A phenylalanine at the end of a lysine-rich helix marked one edge of the binding site on bacterial serine acetyltransferase. From there the site ran along the helix and across the neighbouring loops.

Target sequence: MLLNAKYASGGGIKLISKLKLHNLNNKFGCGISPMTDIEACPEFPHGLYGIFISRYAKIGKGCVIFQQVTIGSNSIKTSGSYGAPVIGDYCYIGSGAKIIGGIRIGNNVRIGANCIVCTDVPDNSTVVLEKARIIPHDYKLDNRFYGNI

Starting minibinder, 90 residues: SRRRRNRRELRRLMRDVVILMRRANGGDDVEEAYEEFMEAMEDDDDDVEEMERAFRRFMRALRRNNNGGIFDEEEFRLYRVLFFMMVQEL

The predicted pose of the binder on its target:
């Protein structure tokens, strides 16, 4: 879409660009800001769905970010982790991971799916959850949905 | 495809940016970087690194030729985040 010459000024293109950003964030159900300090375009293997990145965060180059990841600020001023995350180079951030607060994630860090990371992580580290507890049964479970309750 | 539509929309937006730059002063390096970017964005190869390199050169050329401040720095940031979002495969 083109504006006429009067509206094709820098101000007109800026407005269209802001509207497009708003529509893209709504389309993906994500929150991506132009203010975030991103060194290079991350790889998003499953698109932007559910990805929220604080405008105050910093992200290094070569990062891979899966869907449903939150890189979020801690706005509690008295907290020891007040602020937004600073993420180094070549990090792999698994689906659903939450990296919260004024913490440093070093270079070459792998964060497992659904990990909640609220403390510094040194370079060359893997963050994982404990393994799921599996409870086998010798009888058939009733997994029918009873949605009227 | 949605990816192809997004790339077309980004290309249209950048064309309008170049038209404004031509009115102000133009520049041979802007035109060269613009053509390289447009070619990278039409390639069916999903080489995001190549597309990003071409986009960075184009933004750098625009900044060098931004006499009189046709575009402010926040506009360049906005174009960049739109690039990041619009090159994603859905």
């Amino acid at each position: 879409m083109l504006l006429n010459a009067k509206y094709a000024s820098g101000g007109g293109i800026k407005l269209i660009s802001k509207l497009k950003l708003h529509n893209l964030n709504n389309k993906f159900g994500c929150g991506i800001s132009p203010m975030t300090d991103i060194e290079a375009c991350p790889e998003f293997p499953h698109g932007l769905y559910g990805i929220f990145i604080s405008r105050y965060a910093k992200i290094g180059k070569g990062c891979v970010i899966f869907q449903q990841v939150t890189i979020g600020s801690n706005s509690i001023k008295t907290s020891g982790s007040y602020g937004a995350p600073v993420i180094g180079d070549y990090c792999y951030i698994g689906s659903g991971a939450k990296i919260i607060g004024g913490i440093r994630i070093g270079n070459n860090v792998r964060i497992g799916a659904n990990c909640i990371v609220c403390t510094d992580v040194p370079d060359n580290s893997t963050v994982v959850l404990e393994k799921a507890r599996i409870i086998p049964h010798d009888y058939k479970l009733d997994n029918r949905f009873y949605g009227n309750i | 495809s949605r990816r192809r539509r997004n790339r077309r929309e980004l290309r249209r937006l950048m064309r309008d940016v170049v038209i404004l730059m031509r009115r102000a002063n133009g520049g041979d390096d802007v035109e060269e970087a613009y053509e390289e970017f447009m070619e990278a964005m039409e390639d069916d190869d999903d080489d995001v690194e190549e597309m990003e390199r071409a986009f960075r050169r184009f933004m750098r050329a625009l900044r060098r030729n931004n006499n009189g401040g046709i575009f402010d720095e926040e506009e360049f940031r906005l174009y960049r985040v739109l690039f990041f979002m619009m090159v994603q495969e859905l």

The binder laid its fourth helix across the site, flanked by helices 1 and 3. However plausible, all structures and binding effects here were computed, not measured. Every edit was made to the binder, starting from the running best.

## Trial 1: R15E + R80W + L82D

In helix 4, Arg80 hydrogen-bonded to the backbone of target Ile38 and Glu39, and Leu82 rested against target Ser17, Lys20 and Leu21. Arg15 had no lasting contact. The variant ranked far worse and could not be placed reliably. Lost hydrogen bonds or a partly buried carboxylate could each have been responsible.

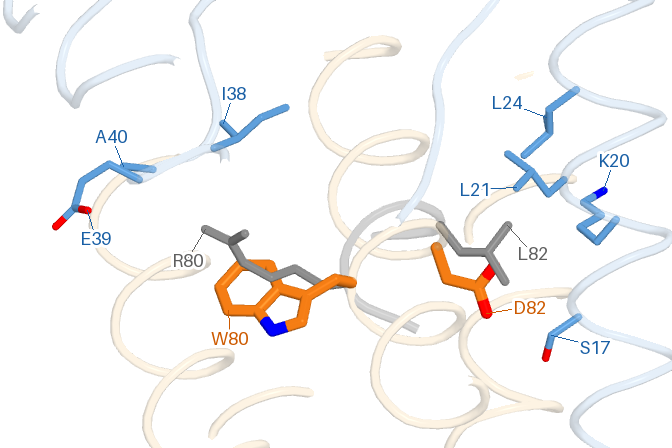
R80W + L82D overlaid on the earlier pose, with old side chains gray, new ones orange and target residues, including Leu21, Ile38 and Glu39, blue. These views use one predicted model apiece and draw its polar contacts as dashes; a bond that most other predictions lack is treated as absent in the text.

## Trial 2: R2L + F71S + L82E

Binder Arg2 lay near the like charge of target Lys27, Phe71 made no steady contact, and Leu82 leaned on the target helix. A much weaker binder was expected, with no dependable pose. Placing a charge beside target Leu21 may have outweighed any relief from repulsion.

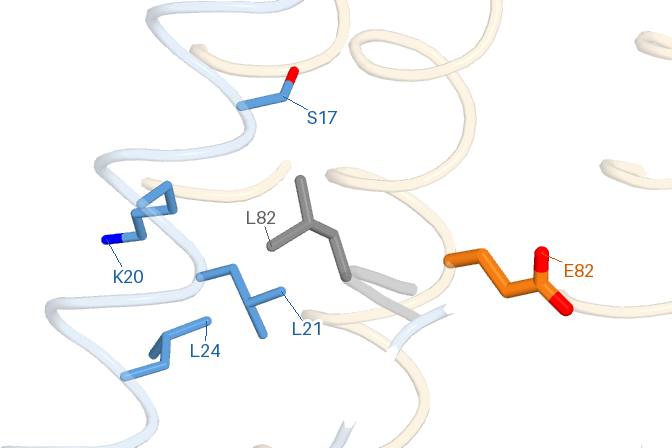
L82E overlaid on the earlier pose, beside target Ser17, Lys20, Leu21 and Leu24.

## Trial 3: L13E + I70T + E74A

Leu13 in helix 1 touched target Ile13, binder Glu74 grazed target Lys14, and binder Ile70 had no regular partner. The design ranked far lower, and its position became uncertain. Glutamate was probably a poor neighbour for isoleucine, though that edit was not tested alone.

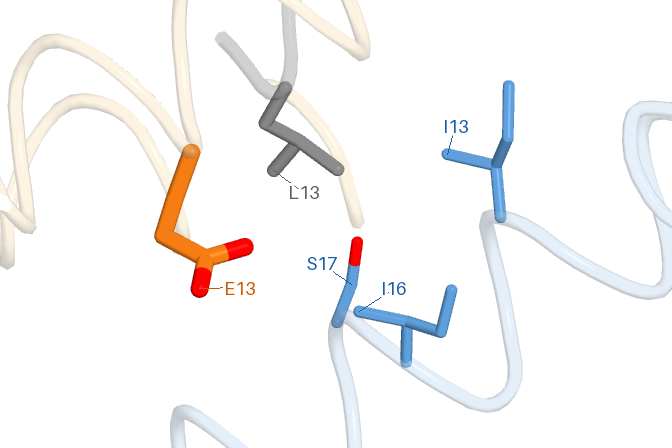
L13E superimposed on the earlier pose, near target Ile13, Ile16 and Ser17.

## Trial 4: E75T + E89A + L90Q

Glu75 in helix 4 lay against target Lys14. In the binder's tail, Glu89 brushed target Gly47 and Leu90 met target Phe28. The modelled interaction got stronger, and this became the running best.

Thr75 kept the lysine contact, Ala89 settled on target Leu48, and Gln90 just reached target Gly47. Binder Phe71 and Asp72 gained packing with target Ile13 and Lys14, and binder Arg2 a hydrogen bond to target Tyr49, while binder Asp16 and Gln88 lost some packing. Removing a charge near a leucine may have helped, but the credit could not be divided.

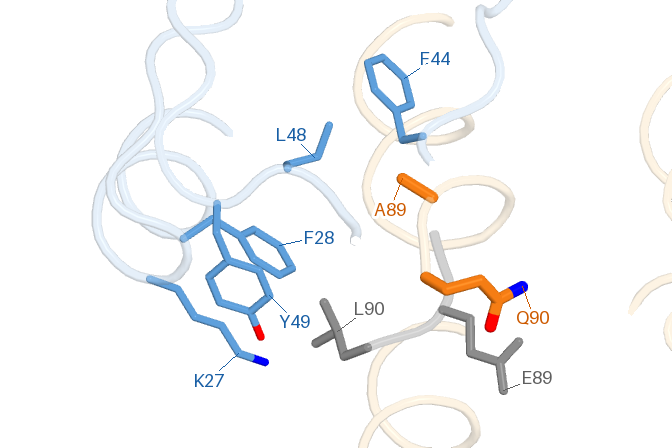
E89A + L90Q with target Phe28, Phe44, Leu48 and Tyr49.

## Trial 5: L82M + F84Y

Binder Leu82 sat on the target helix, and Phe84 on target Cys41. These conservative edits ranked far worse. Both new residues kept those contacts, and Met82 also reached target Leu24. However, binder Tyr79, Arg80 and Met85 lost their links to target Ile13, Glu39 and Ile32, respectively, suggesting that the altered shapes had shifted helix 4.

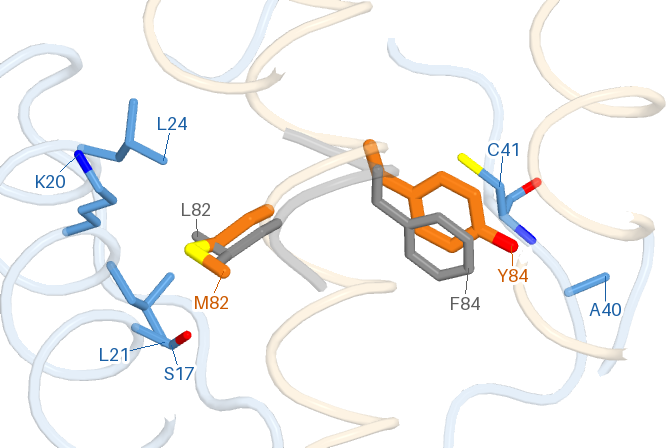
L82M + F84Y with target Leu21, Leu24 and Cys41.

## Trial 6: R80K + L82N

Arg80 held the backbone of target Ile38 and Glu39, while Leu82 covered target Ser17, Lys20 and Leu21. The pair of edits was expected to reduce affinity sharply. Lys80 kept only the Ile38 bond, perhaps because an amine cannot bridge carbonyls as arginine's broad tip can. Asn82 hydrogen-bonded to the backbone of target Ser17 and Leu21, which apparently did not compensate.

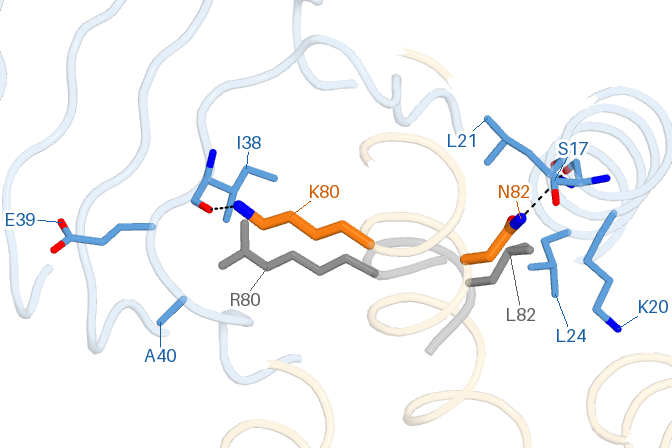
R80K + L82N with target Ser17, Leu21, Ile38 and Glu39.

## Trial 7: L82E + M86I

Binder Leu82 and Met86 both faced the target helix, the methionine at Leu24. This variant ranked lower. Glu82 retained the packing, extended it to target Leu24 and hydrogen-bonded to target Ser17, while Ile86 kept the methionine's partner. The contacts did not explain the decline, though stripping water from a carboxylate may have been costly.

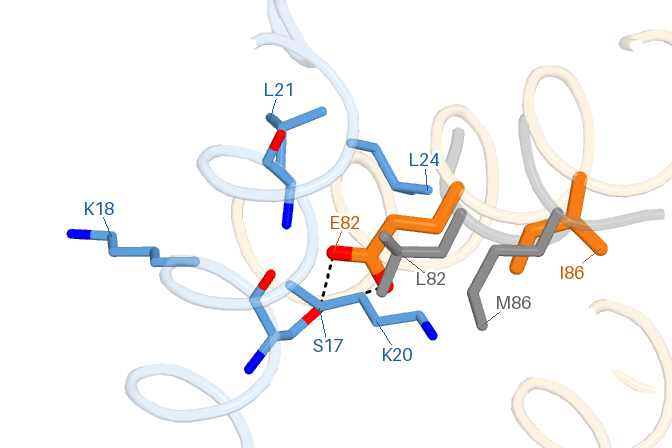
L82E + M86I against target Ser17, Lys20, Leu21 and Leu24.

## Trial 8: L20T + V48L

Leu20 in helix 1 touched target Ser9 and Ile13, whereas Val48 in helix 3 had no stable contact. The result ranked better, and both edits were carried forward. Thr20 kept only the serine contact, the binder's new Leu48 reached target Cys41, and binder Phe84 gained target Pro42. Fuller coverage of that loop was a plausible cause, although neither edit was isolated.

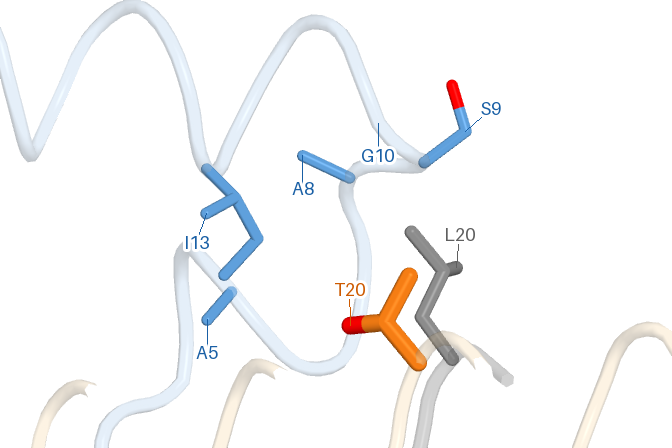
L20T beside target Ala8, Ser9, Gly10 and Ile13.

## Trial 9: L48K + R77F + V81Q

Binder Leu48 contacted target Cys41, Arg77 lay over target Pro34 and Met35, and Val81 sat between target Leu21 and Pro34. The modelled interaction got much weaker, leaving no clear binding mode. Polar groups at the formerly nonpolar positions 48 and 81 may have contributed.

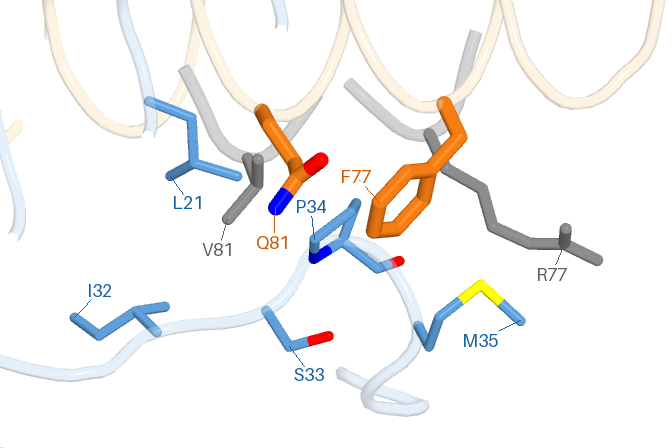
R77F + V81Q overlaid on the earlier pose, with target Leu21, Pro34 and Met35.

## Trial 10: E52Q + R77I

Glu52 in helix 3 touched target Ala40 and Cys41 and hydrogen-bonded to the latter's backbone. Arg77 covered target Pro34 and Met35. The variant ranked far lower and had no trustworthy placement. Glutamine may have been a poorer acceptor for the backbone, or isoleucine too short to replace arginine.

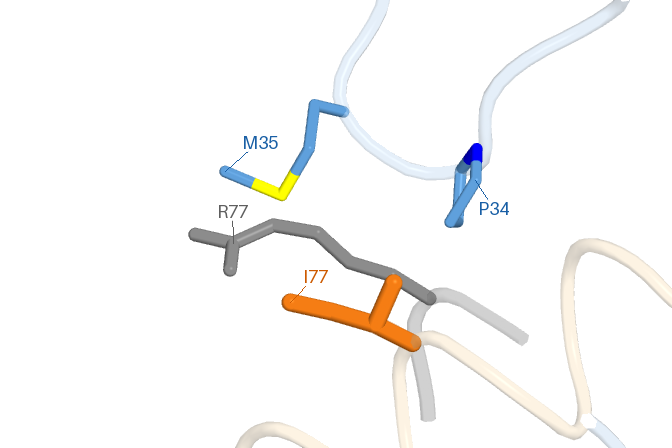
R77I superimposed on the earlier pose, by target Pro34 and Met35.

## Trial 11: V81R + F84L

Val81 nestled against target Leu21 and Pro34, and Phe84 spanned target Ile38, Ala40, Cys41 and Pro42. This was expected to be a far weaker binder, and no convincing complex emerged. Arginine probably crowded the valine's nonpolar space, while leucine offered less surface than the ring.

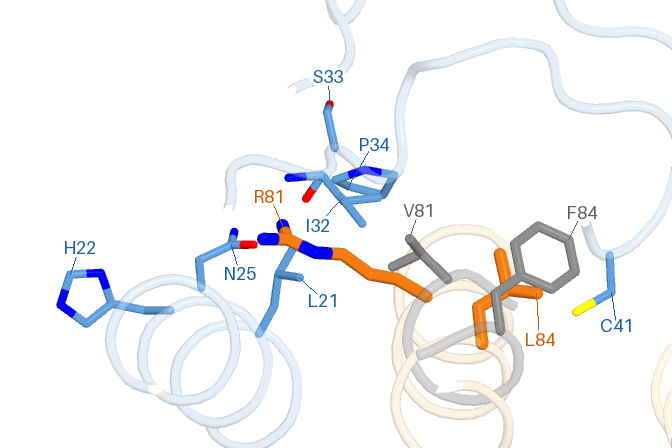
V81R + F84L overlaid on the earlier pose, with target Leu21, Pro34 and Cys41.

## Trial 12: G68E

Gly68, in the loop before helix 4, did not engage the target. The ranking stayed about level, and the edit was not kept. Glu68 found no partner either, presumably facing solvent.

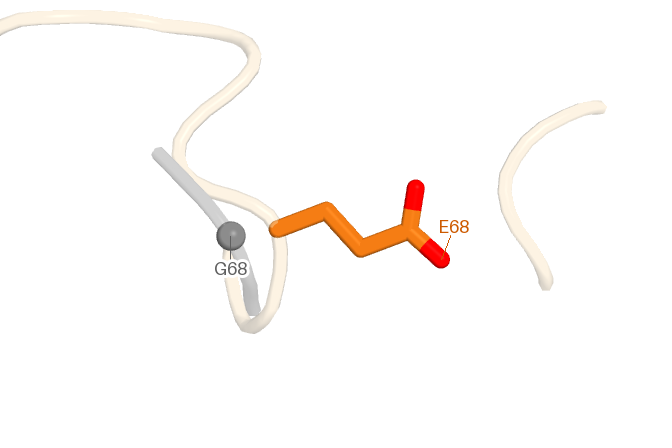
G68E, with no target residue near enough to draw.

## Trial 13: N6Y

Asn6 in helix 1 only skimmed target Lys27 and Phe28. The edit was expected to enhance affinity and joined the running best. Tyr6 lay against target Leu24 and Phe28, although binder Arg2 lost its bond to target Tyr49. The ring likely covered a hydrophobic patch that asparagine was too small and polar to use.

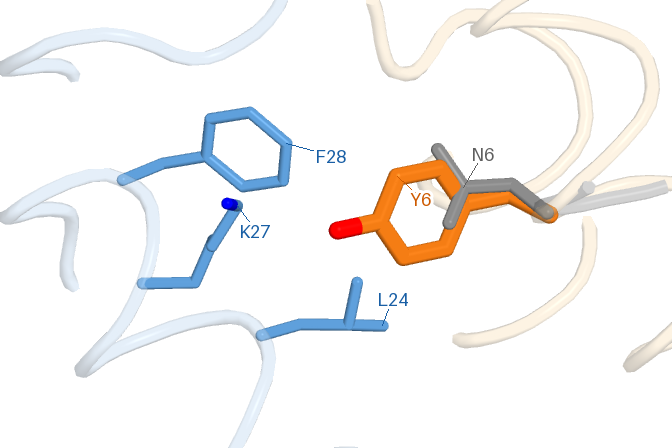
N6Y with target Leu24, Lys27 and Phe28.

## Trial 14: F71Y

Phe71, in the binder loop, now rested on target Gly10 and Ile13. Adding a hydroxyl made the design rank far worse. Tyr71 held no steady contact, and binder Leu48, Arg56 and Asp72 also lost interactions, though binder Val17 gained target Ile13. The snug, nonpolar spot may have had no room for the hydroxyl.

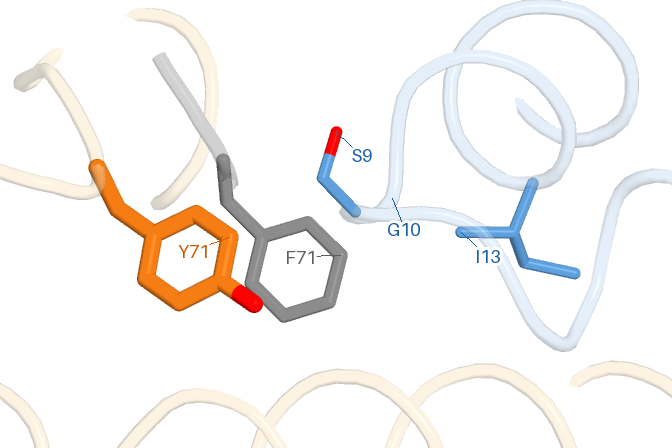
F71Y near target Ser9, Gly10 and Ile13.

## Trial 15: R77F + Q90L

Arg77 lay on target Pro34 and hydrogen-bonded to its backbone. Gln90 by now bonded to the backbone of target Pro45 and touched target His46 and Gly47. The modelled interaction became far weaker, with the pose unresolved. Neither new side chain could donate a hydrogen bond, a likely reason.

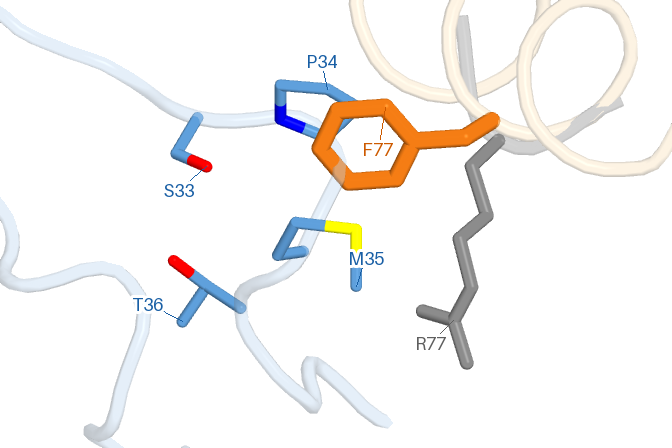
R77F overlaid on the earlier pose, beside target Ser33, Pro34 and Met35.

## Trial 16: E49R

Glu49 in helix 3 had no consistent target contact. Reversing its charge left predicted affinity essentially unchanged, so the running best stood. Arg49 likewise stayed clear of the target, which probably explained the indifference.

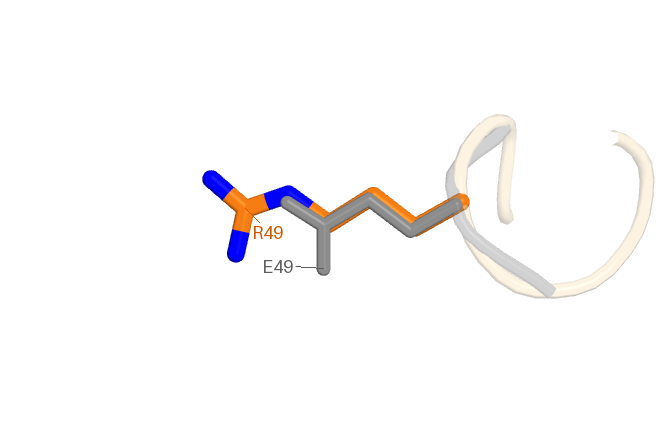
E49R, with no target residue within drawing range.

## Trial 17: L48S + T75L + L78W

Binder Leu48 touched target Cys41 and Glu43, Thr75 met target Lys14, and Leu78 fitted among target Ser17, Lys18 and Pro34. The combination ranked much lower and gave no reliable arrangement. Tryptophan may have overfilled the gap between helix and loop, while serine offered little to pack with.

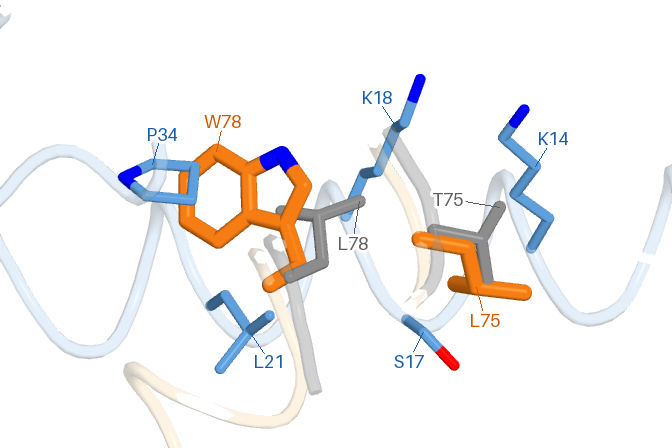
T75L + L78W with target Lys14, Ser17, Lys18 and Pro34.

## Trial 18: I70L

Ile70, in the binder loop, made glancing contact with target Gly10. The variant ranked about the same and was not adopted. Leu70 sat more fully on the glycine, and binder Arg2 regained its bond to target Tyr49, but these peripheral gains seemed to matter little.

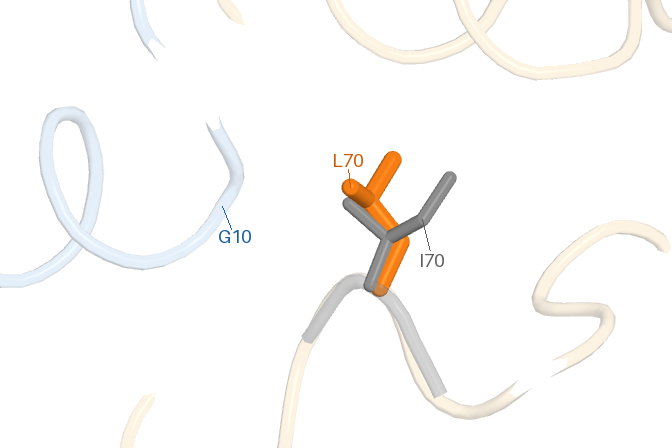
I70L next to target Gly10.

## The resulting design

The overall best came from trial 13 and carried N6Y + L20T + V48L + E75T + E89A + L90Q. It ranked far better than the start, with a confidently predicted interface.

Final sequence: SRRRRYRRELRRLMRDVVITMRRANGGDDVEEAYEEFMEAMEDDDDDLEEMERAFRRFMRALRRNNNGGIFDEETFRLYRVLFFMMVQAQ

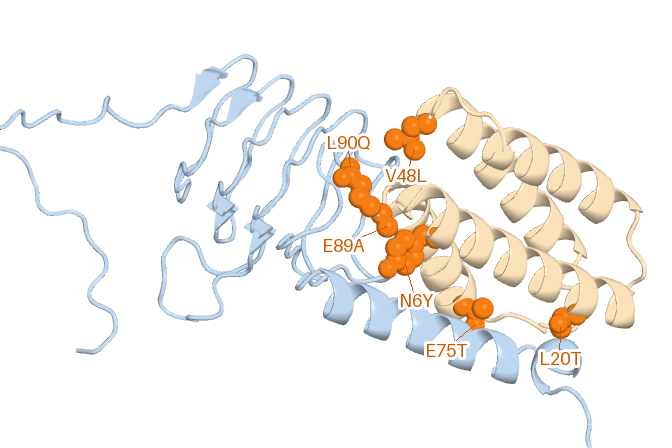
The final complex, with the target pale blue, the binder pale orange and side chains that differ from the start as orange spheres.

## What the predictions favored

The predictions favored a nonpolar face on binder helix 4: Leu78, Val81, Leu82, Met85 and Met86 around target Leu21, Leu24 and Pro34, and Phe84 by target Cys41. Every variant that changed Leu78, Val81, Leu82 or Phe84 ranked lower, even conservative ones, though all carried several edits.

Around that face, they favored side chains that hydrogen-bonded to the target's loop backbone, namely binder Glu52, Arg77, Arg80 and Gln90, along with a leucine at binder position 48. The clearest evidence, from single edits, supported tyrosine at binder position 6 against target Leu24 and Phe28, and phenylalanine over tyrosine at binder position 71.

Charge changes were tolerated away from the interface, at binder positions 49 and 68. The changes to avoid were polar, charged or oversized residues in the nonpolar face, and hydrophobic replacements for side chains that held the target's backbone.